# Side-chain swaps in a minibinder against a putative restriction endonuclease domain-containing protein

The target is a putative restriction endonuclease domain-containing protein, or possibly one domain of it.

Target sequence: MSVASFTHHNGPWTVPDVLSLPEDRTVRYELLGESLVMSPAPGLRHQRASFRLHVALDAAARAAGTPVEVLEAINVTLPSGLVVPDIVVADAGATAEDQASIDADAVQLVIELVSPGNKTMDRKLKPLLYAEAAIPHYWRLEFDPAPRLIISELDSGRYTETAIALPGTATRIETPFPFEIDPAGLARQ

Starting binder sequence: MEDMKEVKIKDSDGDEYTIVAKKVEGIYLANIIDLDGDPHVLAFADDDSLDEIQDDLPAGYELIR

Folding the sequences together gives this model.
Amino acid sequence: MSVASFTHHNGPWTVPDVLSLPEDRTVRYELLGESLVMSPAPGLRHQRASFRLHVALDAAARAAGTPVEVLEAINVTLPSGLVVPDIVVADAGATAEDQASIDADAVQLVIELVSPGNKTMDRKLKPLLYAEAAIPHYWRLEFDPAPRLIISELDSGRYTETAIALPGTATRIETPFPFEIDPAGLARQ
Amino acid sequence: MEDMKEVKIKDSDGDEYTIVAKKVEGIYLANIIDLDGDPHVLAFADDDSLDEIQDDLPAGYELIR
């Protein structure tokens, strides 16, 4: 067993190399630095929360008249590589073509739903990569001990937490558009 | 300056393996594919946080300090 050894590859991985990989619904491919990183398919709790949050965001964006599209698990090209955020809110003009990826400069918000085995990646590494790409908003859903949504905004090249939506009460968030959520219902079976 | 770090692990038979983690934005990152073909992602900031990845290893593998 070794790092990313399932396929032969000469030299550093590139974004076109990763986008050309055969589809495999059991794996997400990301390019972080020069390394291909494979992550497993998300579990049921993650998939429930992702769908419910997506639906709530889409409804709120439509109610606000904001010209964005809410998408799940799409390829986003960064200066530093290629990522697959759990949820992406992108400018509607950037999603008009049916293409394999979008550029980070069209992205208003990325959301990561923290997996038990990848907490350092979502809490530390991903925010650094997203801040370098100048993505204005970064949210993180933590499941344990109870679901909570941590709201961050880019300020001078780094994210500052501006709100935390705690379970059991609705929290209103004004940017990138008005949105209200009680995270208690996101992971409920 | 070293942008790689070796992580030693052993399986349930006691066989030892060395995993090379590469540094990305100050975080060491490695990927293991288990015998069933399932990926495991290891991410850690430093030696003091290394114990945190024990639960991310494939079943039956242990971290060697």

Nothing here is measured: every structure and every effect on binding is a computed prediction.

## Asp56→Glu

The mutant containing Asp56→Glu is predicted to bind more tightly than the starting design. In the binder's helix, Asp56 rests against target Gly117, whereas the longer glutamate brushes the stretch from Gly117 to Thr120.

Elsewhere, binder Asn31 gains a hydrogen bond to the backbone of target Leu36, and binder Asp48 forms a salt bridge with target Lys124, while some packing against target Val37 and Met38 is lost. The benefit may therefore come from a resettling of the whole interface. This mutant becomes the template, the best design so far, on which further swaps are made.

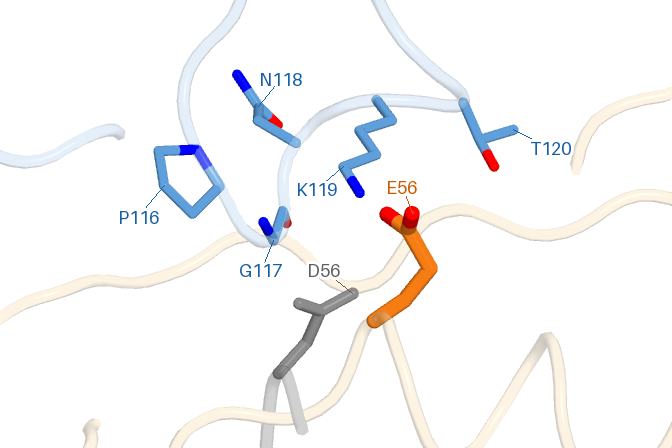
Asp56→Glu beside target Gly117 to Thr120, with the old side chain gray, the new one orange and target residues blue. Here and below, any dashes link polar atoms that lie close in one sampled model; the text follows the consensus of the predictions, so the two can differ.

## His40→Asn

With His40→Asn engineered into it, the binder is expected to be about as tight a partner as before. His40, on the binder's fourth strand, only grazes target Met38, while asparagine lies against target Pro40. Exchanging one modest contact for another seems to count for little, and the template keeps histidine.

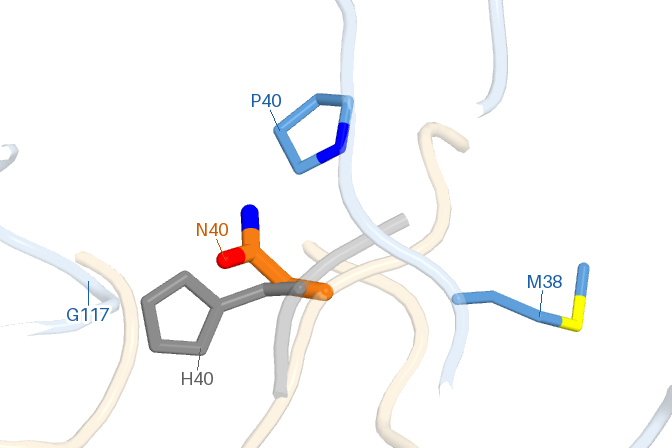
His40→Asn with target Met38, Pro40 and Gly117.

## Val41→Lys

With Val41→Lys in place, the binder is predicted to underperform the template. Val41, also on the fourth strand, sits against target Val37 and Met121. Lysine preserves those contacts and adds a hydrogen bond to target Ser39. That bond probably cannot repay the cost of drawing a charged group out of water and placing it beside nonpolar side chains. Valine stays.

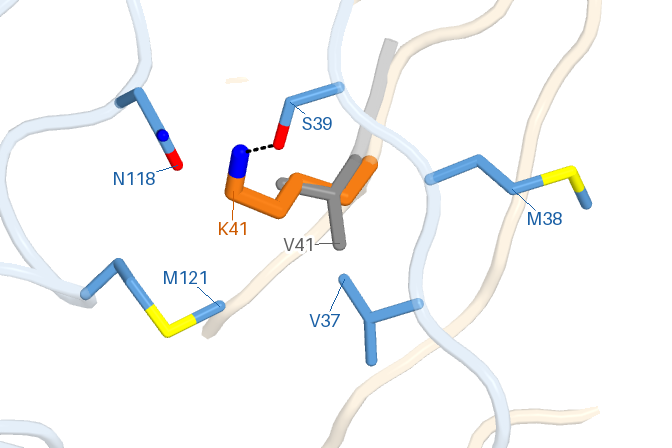
Val41→Lys with target Val37, Ser39 and Met121.

## Ile33→Val

The calculations indicate that Ile33→Val is roughly neutral toward complex formation. From the binder's third strand, isoleucine skims target Met1 and Val3, and valine skims Ser2 and Val3. Against so lightly held a chain end, the missing carbon apparently matters little. The swap is not kept.

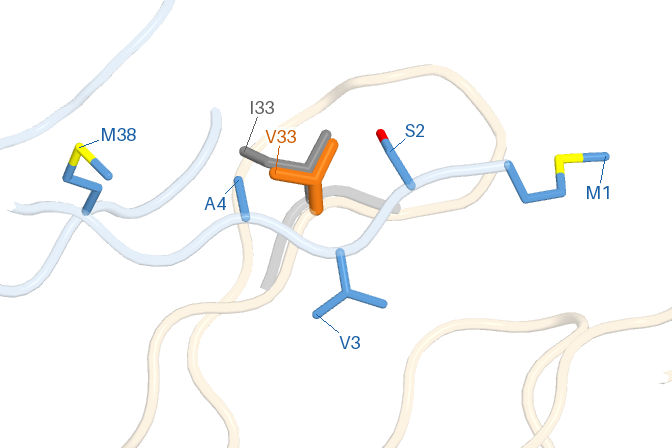
Ile33→Val near target Met1, Ser2 and Val3.

## Leu29→Ser

Introduce Leu29→Ser and the result is a steep decline in predicted binding. Leu29 projects from the third strand onto target Leu32 and Leu125, forming a hydrophobic cluster. The serine mutant cannot be placed reliably on the target, so its contacts are unknown. A short, polar side chain would plausibly leave a hole among those leucines. The template retains Leu29.

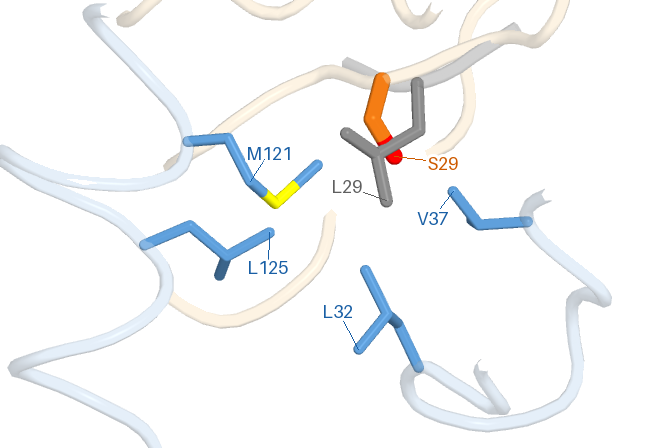
Leu29→Ser with target Leu32, Val37, Met121 and Leu125.

## Glu25→Arg

The affinity of the Glu25→Arg mutant is estimated to be higher than the template's. Glu25 lies in a binder loop, touching target Leu125 and holding its negative charge close to target Glu132. Arginine keeps the leucine contact and forms a salt bridge with Glu132. Turning repulsion into attraction is the likely source of the gain, although the backbone of binder Ala43 also acquires a hydrogen bond to target Thr120. Arg25 joins Glu56 in the template.

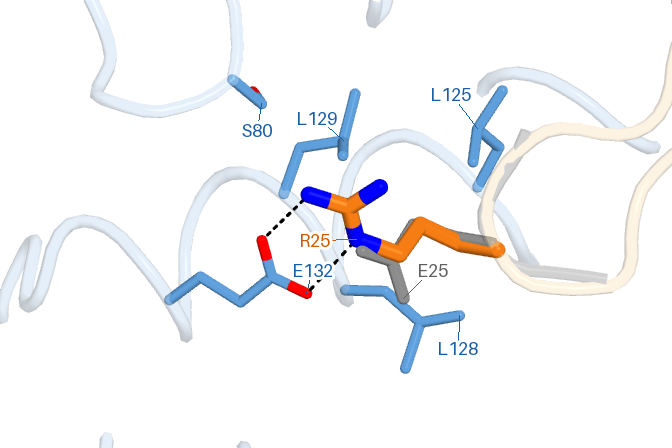
Glu25→Arg with target Leu125, Leu128, Leu129 and Glu132.

## Glu2→Gln

The sequence containing Glu2→Gln binds with essentially unchanged tightness in the model. Glu2, near the binder's amino terminus, makes glancing contact with target Glu34, and glutamine finds no lasting partner. Removing a like charge seems to bring little when the encounter is so marginal. The template is unchanged.

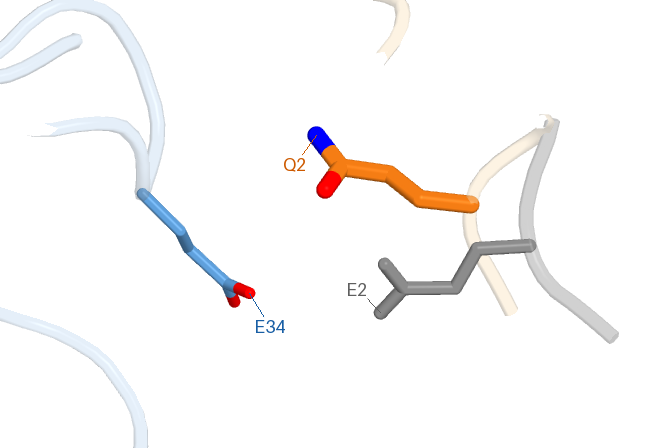
Glu2→Gln near target Glu34.

## Val41→Gln

If Val41→Gln is built into the binder, the target is predicted to find it neither a tighter nor a looser partner. Glutamine keeps valine's contacts with target Val37 and Met121 and adds hydrogen bonds to target Ser39 and Asn118. Meanwhile, the template's hydrogen bond from Glu56 to the backbone of target Thr120 disappears.

The gains and losses may cancel. Comparison with lysine suggests that this site accepts a neutral polar group more readily than a positive charge. Glutamine is not adopted.

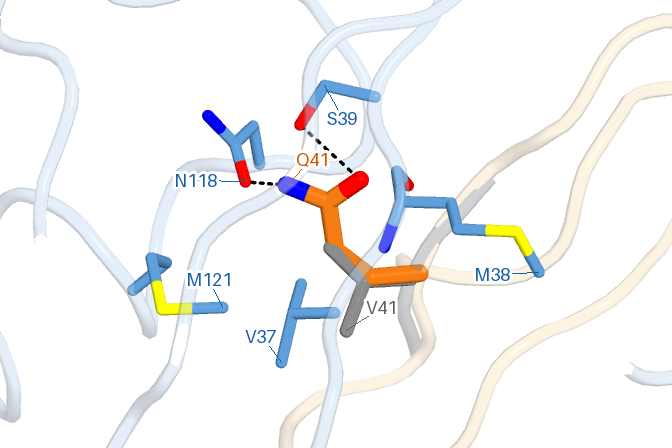
Val41→Gln with target Val37, Ser39, Asn118 and Met121.

## Asn31→Leu and Val41→Ala

Carrying both Asn31→Leu and Val41→Ala, the binder falls short of the template in predicted binding. Asn31, on the third strand, touches target Val3, Phe6 and Met38 and hydrogen-bonds to the backbone of Leu36 and Met38. Leucine has no side-chain amide to make those bonds and keeps only the packing against Met38.

Alanine at binder position 41 scarcely reaches target Val37 and Met121. Either loss could explain the decline, and their shares cannot be separated. Both swaps are dropped.

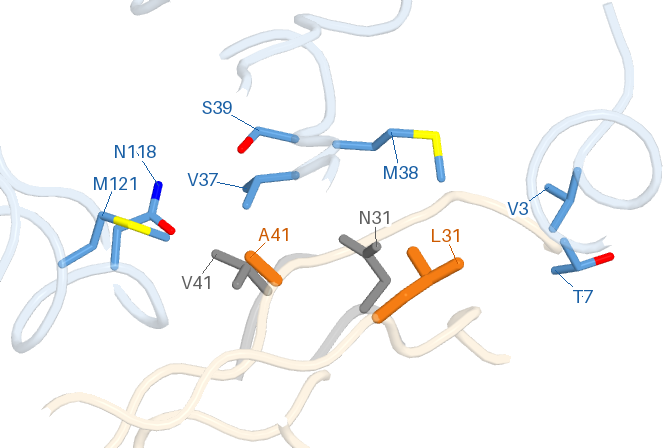
Asn31→Leu and Val41→Ala with target Val3, Val37, Met38 and Met121.

## Asn31→Arg and Val41→Leu

By calculation, Asn31→Arg together with Val41→Leu strongly disfavors complex formation. No dependable bound arrangement emerges, so the new contacts cannot be described. Arginine may be too long to reproduce asparagine's bonds to the target backbone, and leucine may fit differently against target Val37 and Met121. Neither swap can be blamed individually, and neither is kept.

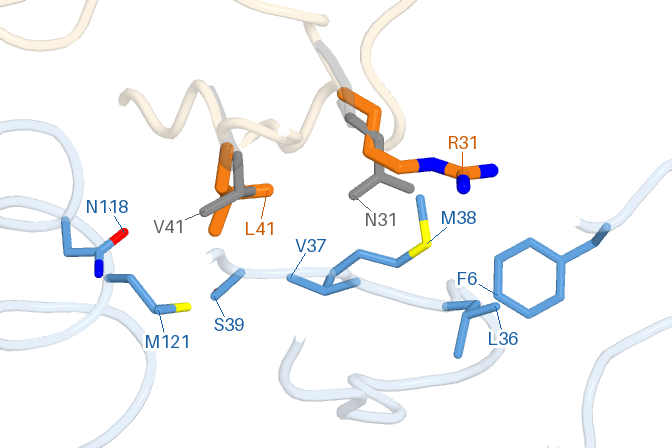
Asn31→Arg and Val41→Leu with target Leu36, Val37, Met38 and Met121.

## Ile19→Leu

Introducing Ile19→Leu brings no real shift in predicted binding. Ile19, on the binder's second strand, just reaches target Val3, and leucine makes no persistent contact. The hydrogen bonds from binder Ala43 and Glu56 to target Thr120 also lapse, which suggests that they are not essential. Isoleucine remains.

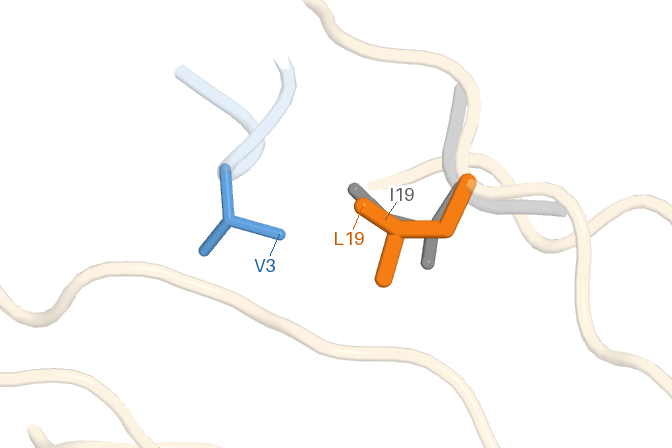
Ile19→Leu near target Val3.

## Ala45→Leu

The estimated affinity of the Ala45→Leu mutant is lower than that of the template. Ala45 sits in a binder loop at the fringe of target Lys124. Leucine, despite its size, finds no stable contact.

Binder Val24 gains packing against target Leu125, but binder Leu29 parts from target Met121, and the salt bridge between binder Asp48 and target Lys124 breaks. The added bulk may act indirectly, by shifting how the binder sits. The template keeps alanine.

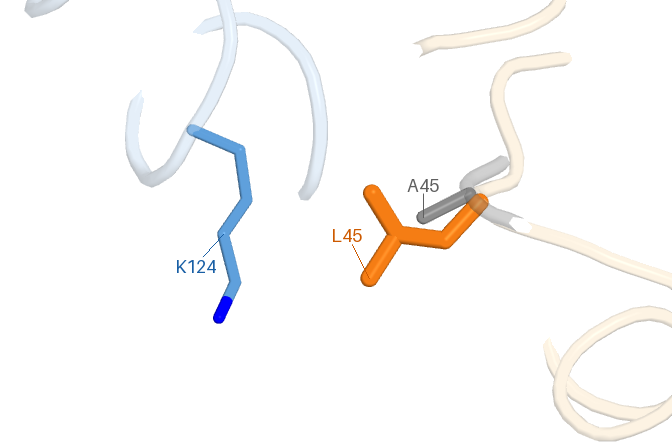
Ala45→Leu beside target Lys124.

## Asp55→Glu

A binder containing Asp55→Glu is expected to hold the target about as tightly as the template does. Asp55, in the helix, has no regular contact with the target. Glutamate comes just within reach of target Gly117 and Lys119, while binder Ala43 and Glu56 lose their hydrogen bonds to target Thr120. The lengthening that helps at neighboring position 56 brings no net benefit here and is not carried forward.

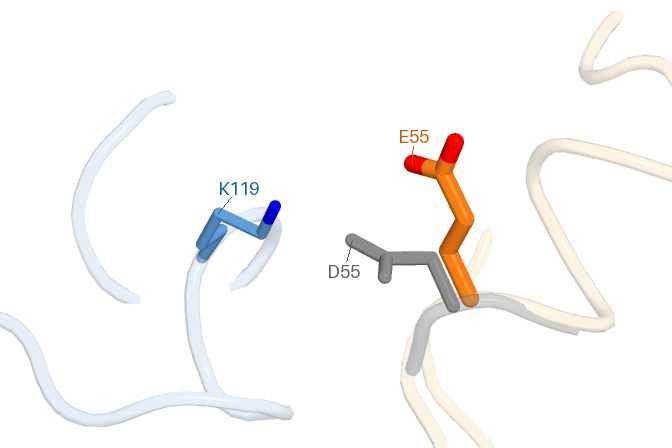
Asp55→Glu near target Lys119.

## Ile27→Trp

Engineering in Ile27→Trp is predicted to make the binder a looser partner. At this third-strand position, both side chains lie against target Thr120, Lys124 and Leu125, so the large indole recruits no new partner.

Binder Glu56 gains a hydrogen bond to target Thr120, but binder Ala43 loses its own. As with Ala45→Leu, binder Leu29 separates from target Met121 and binder Asp48 from target Lys124. Tryptophan may wedge apart a region that isoleucine already fills well. The swap is set aside.

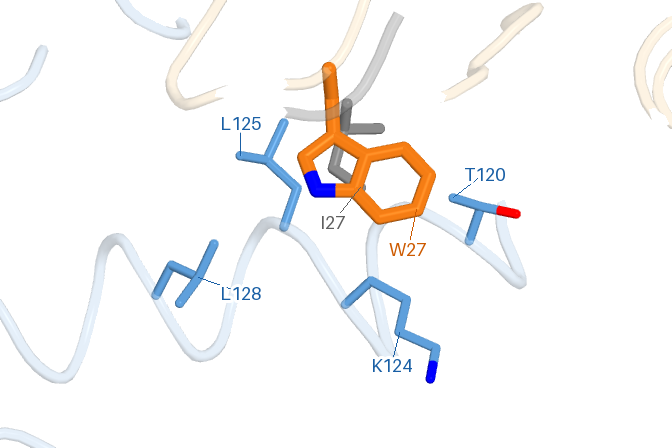
Ile27→Trp with target Thr120, Lys124, Leu125 and Leu128.

## Tyr17→Phe

With Tyr17→Phe in place, the binder matches the template in modelled binding. Neither ring, on the second strand, makes sustained contact with the target, so the deleted hydroxyl presumably has no role at the interface. Tyrosine stays.

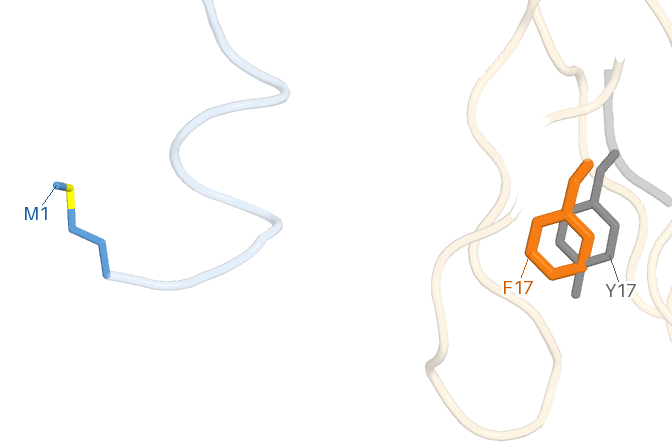
Tyr17→Phe with target Met1.

## His40→Asn and Val41→Pro

The calculations indicate that His40→Asn combined with Val41→Pro favors complex formation. Asn40 rests on target Pro40, as histidine does in the current template. Binder Pro41 keeps the contacts with target Val37 and Met121 and also presses against Ser39. Target Met121 now meets binder Ala43 instead of Leu29, and Ala43 gives up its backbone hydrogen bond to target Thr120.

Proline's compact, nonpolar ring may fit this surface closely while restraining the binder's backbone. Because His40→Asn alone is neutral on an earlier template, proline is the likelier contributor, but it is never tested alone and the two may cooperate. Both enter the template.

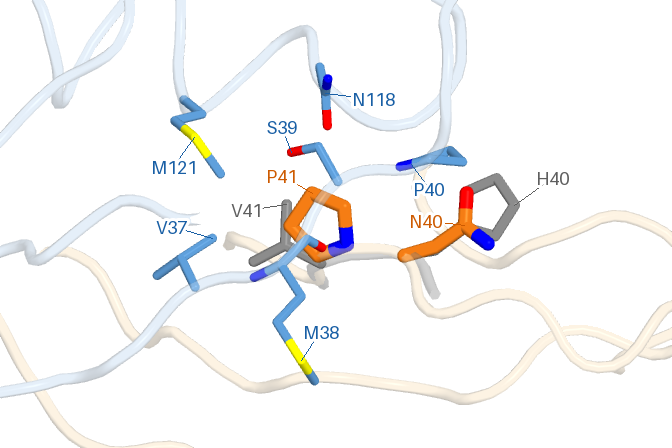
His40→Asn and Val41→Pro with target Val37, Ser39, Pro40 and Met121.

## Asn31→Arg and Glu56→Arg

Introduce Asn31→Arg with Glu56→Arg and predicted binding falls sharply. Arg31 still touches target Met38 but lacks asparagine's hydrogen bonds to the backbone of Leu36 and Met38. Arg56 hydrogen-bonds to target Thr120, yet forfeits glutamate's bond to that residue's backbone and its packing against target Gly117 and Lys119. Binder Asn40 and Pro41 also draw away from target Pro40 and Ser39, respectively.

The lost backbone bonds and a new positive charge near target Lys119 could both contribute, and this mutant does not distinguish them. Neither swap is kept.

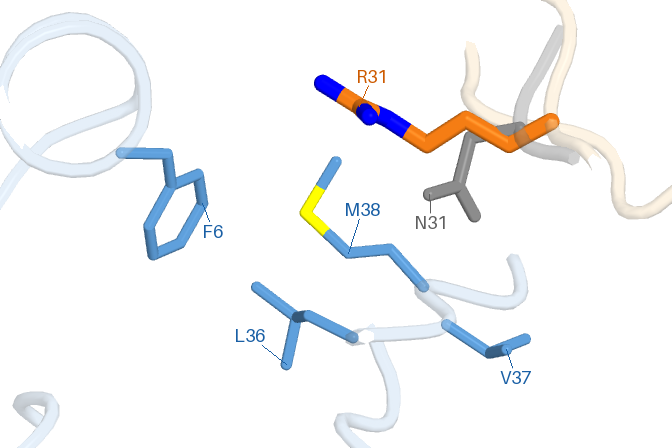
Asn31→Arg with target Phe6, Leu36, Val37 and Met38.

## Glu25→Arg, His40→Asn, Val41→Pro and Asp56→Glu together

The best design overall carries these four swaps. It is predicted to bind far better than the starting design, and its interface is modelled with confidence.

Final binder sequence: MEDMKEVKIKDSDGDEYTIVAKKVRGIYLANIIDLDGDPNPLAFADDDSLDEIQDELPAGYELIR

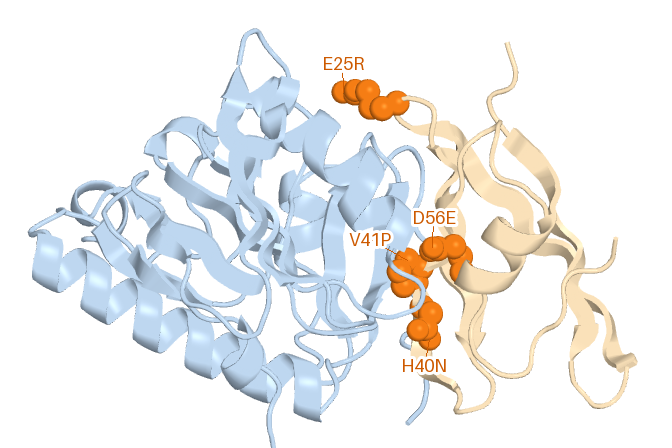
The whole final complex, with the target pale blue, the binder pale orange and the side chains of Arg25, Asn40, Pro41 and Glu56 as orange spheres.

## What this target wants from a binder

The predictions favor a center of moderately sized nonpolar side chains on the binder's third and fourth strands. Leu29 covers target Leu32 and Leu125, and Ile27 fits against target Thr120, Lys124 and Leu125. Position 41 faces target Val37 and Met121, where valine and glutamine both serve and proline, paired with Asn40, fares best.

Around this center, they favor well-matched polar groups. Binder Asn31 bonds to the target backbone at Leu36 and Met38, and every mutant replacing it fares worse, though always with a second swap present. Position 25 benefits from a long, positive side chain opposite target Glu132, and position 56 from glutamate's reach toward target Gly117 to Thr120. The salt bridge from binder Asp48 to target Lys124 also looks worth preserving, although the evidence is indirect.

The predictions argue against a small polar residue at binder position 29, a negative charge at 25, lysine at 41, added bulk at 27 or 45, and arginines at 31 and 56 together. Conservative swaps at the peripheral positions 2, 17, 19, 33 and 55 are expected to leave binding much as it is.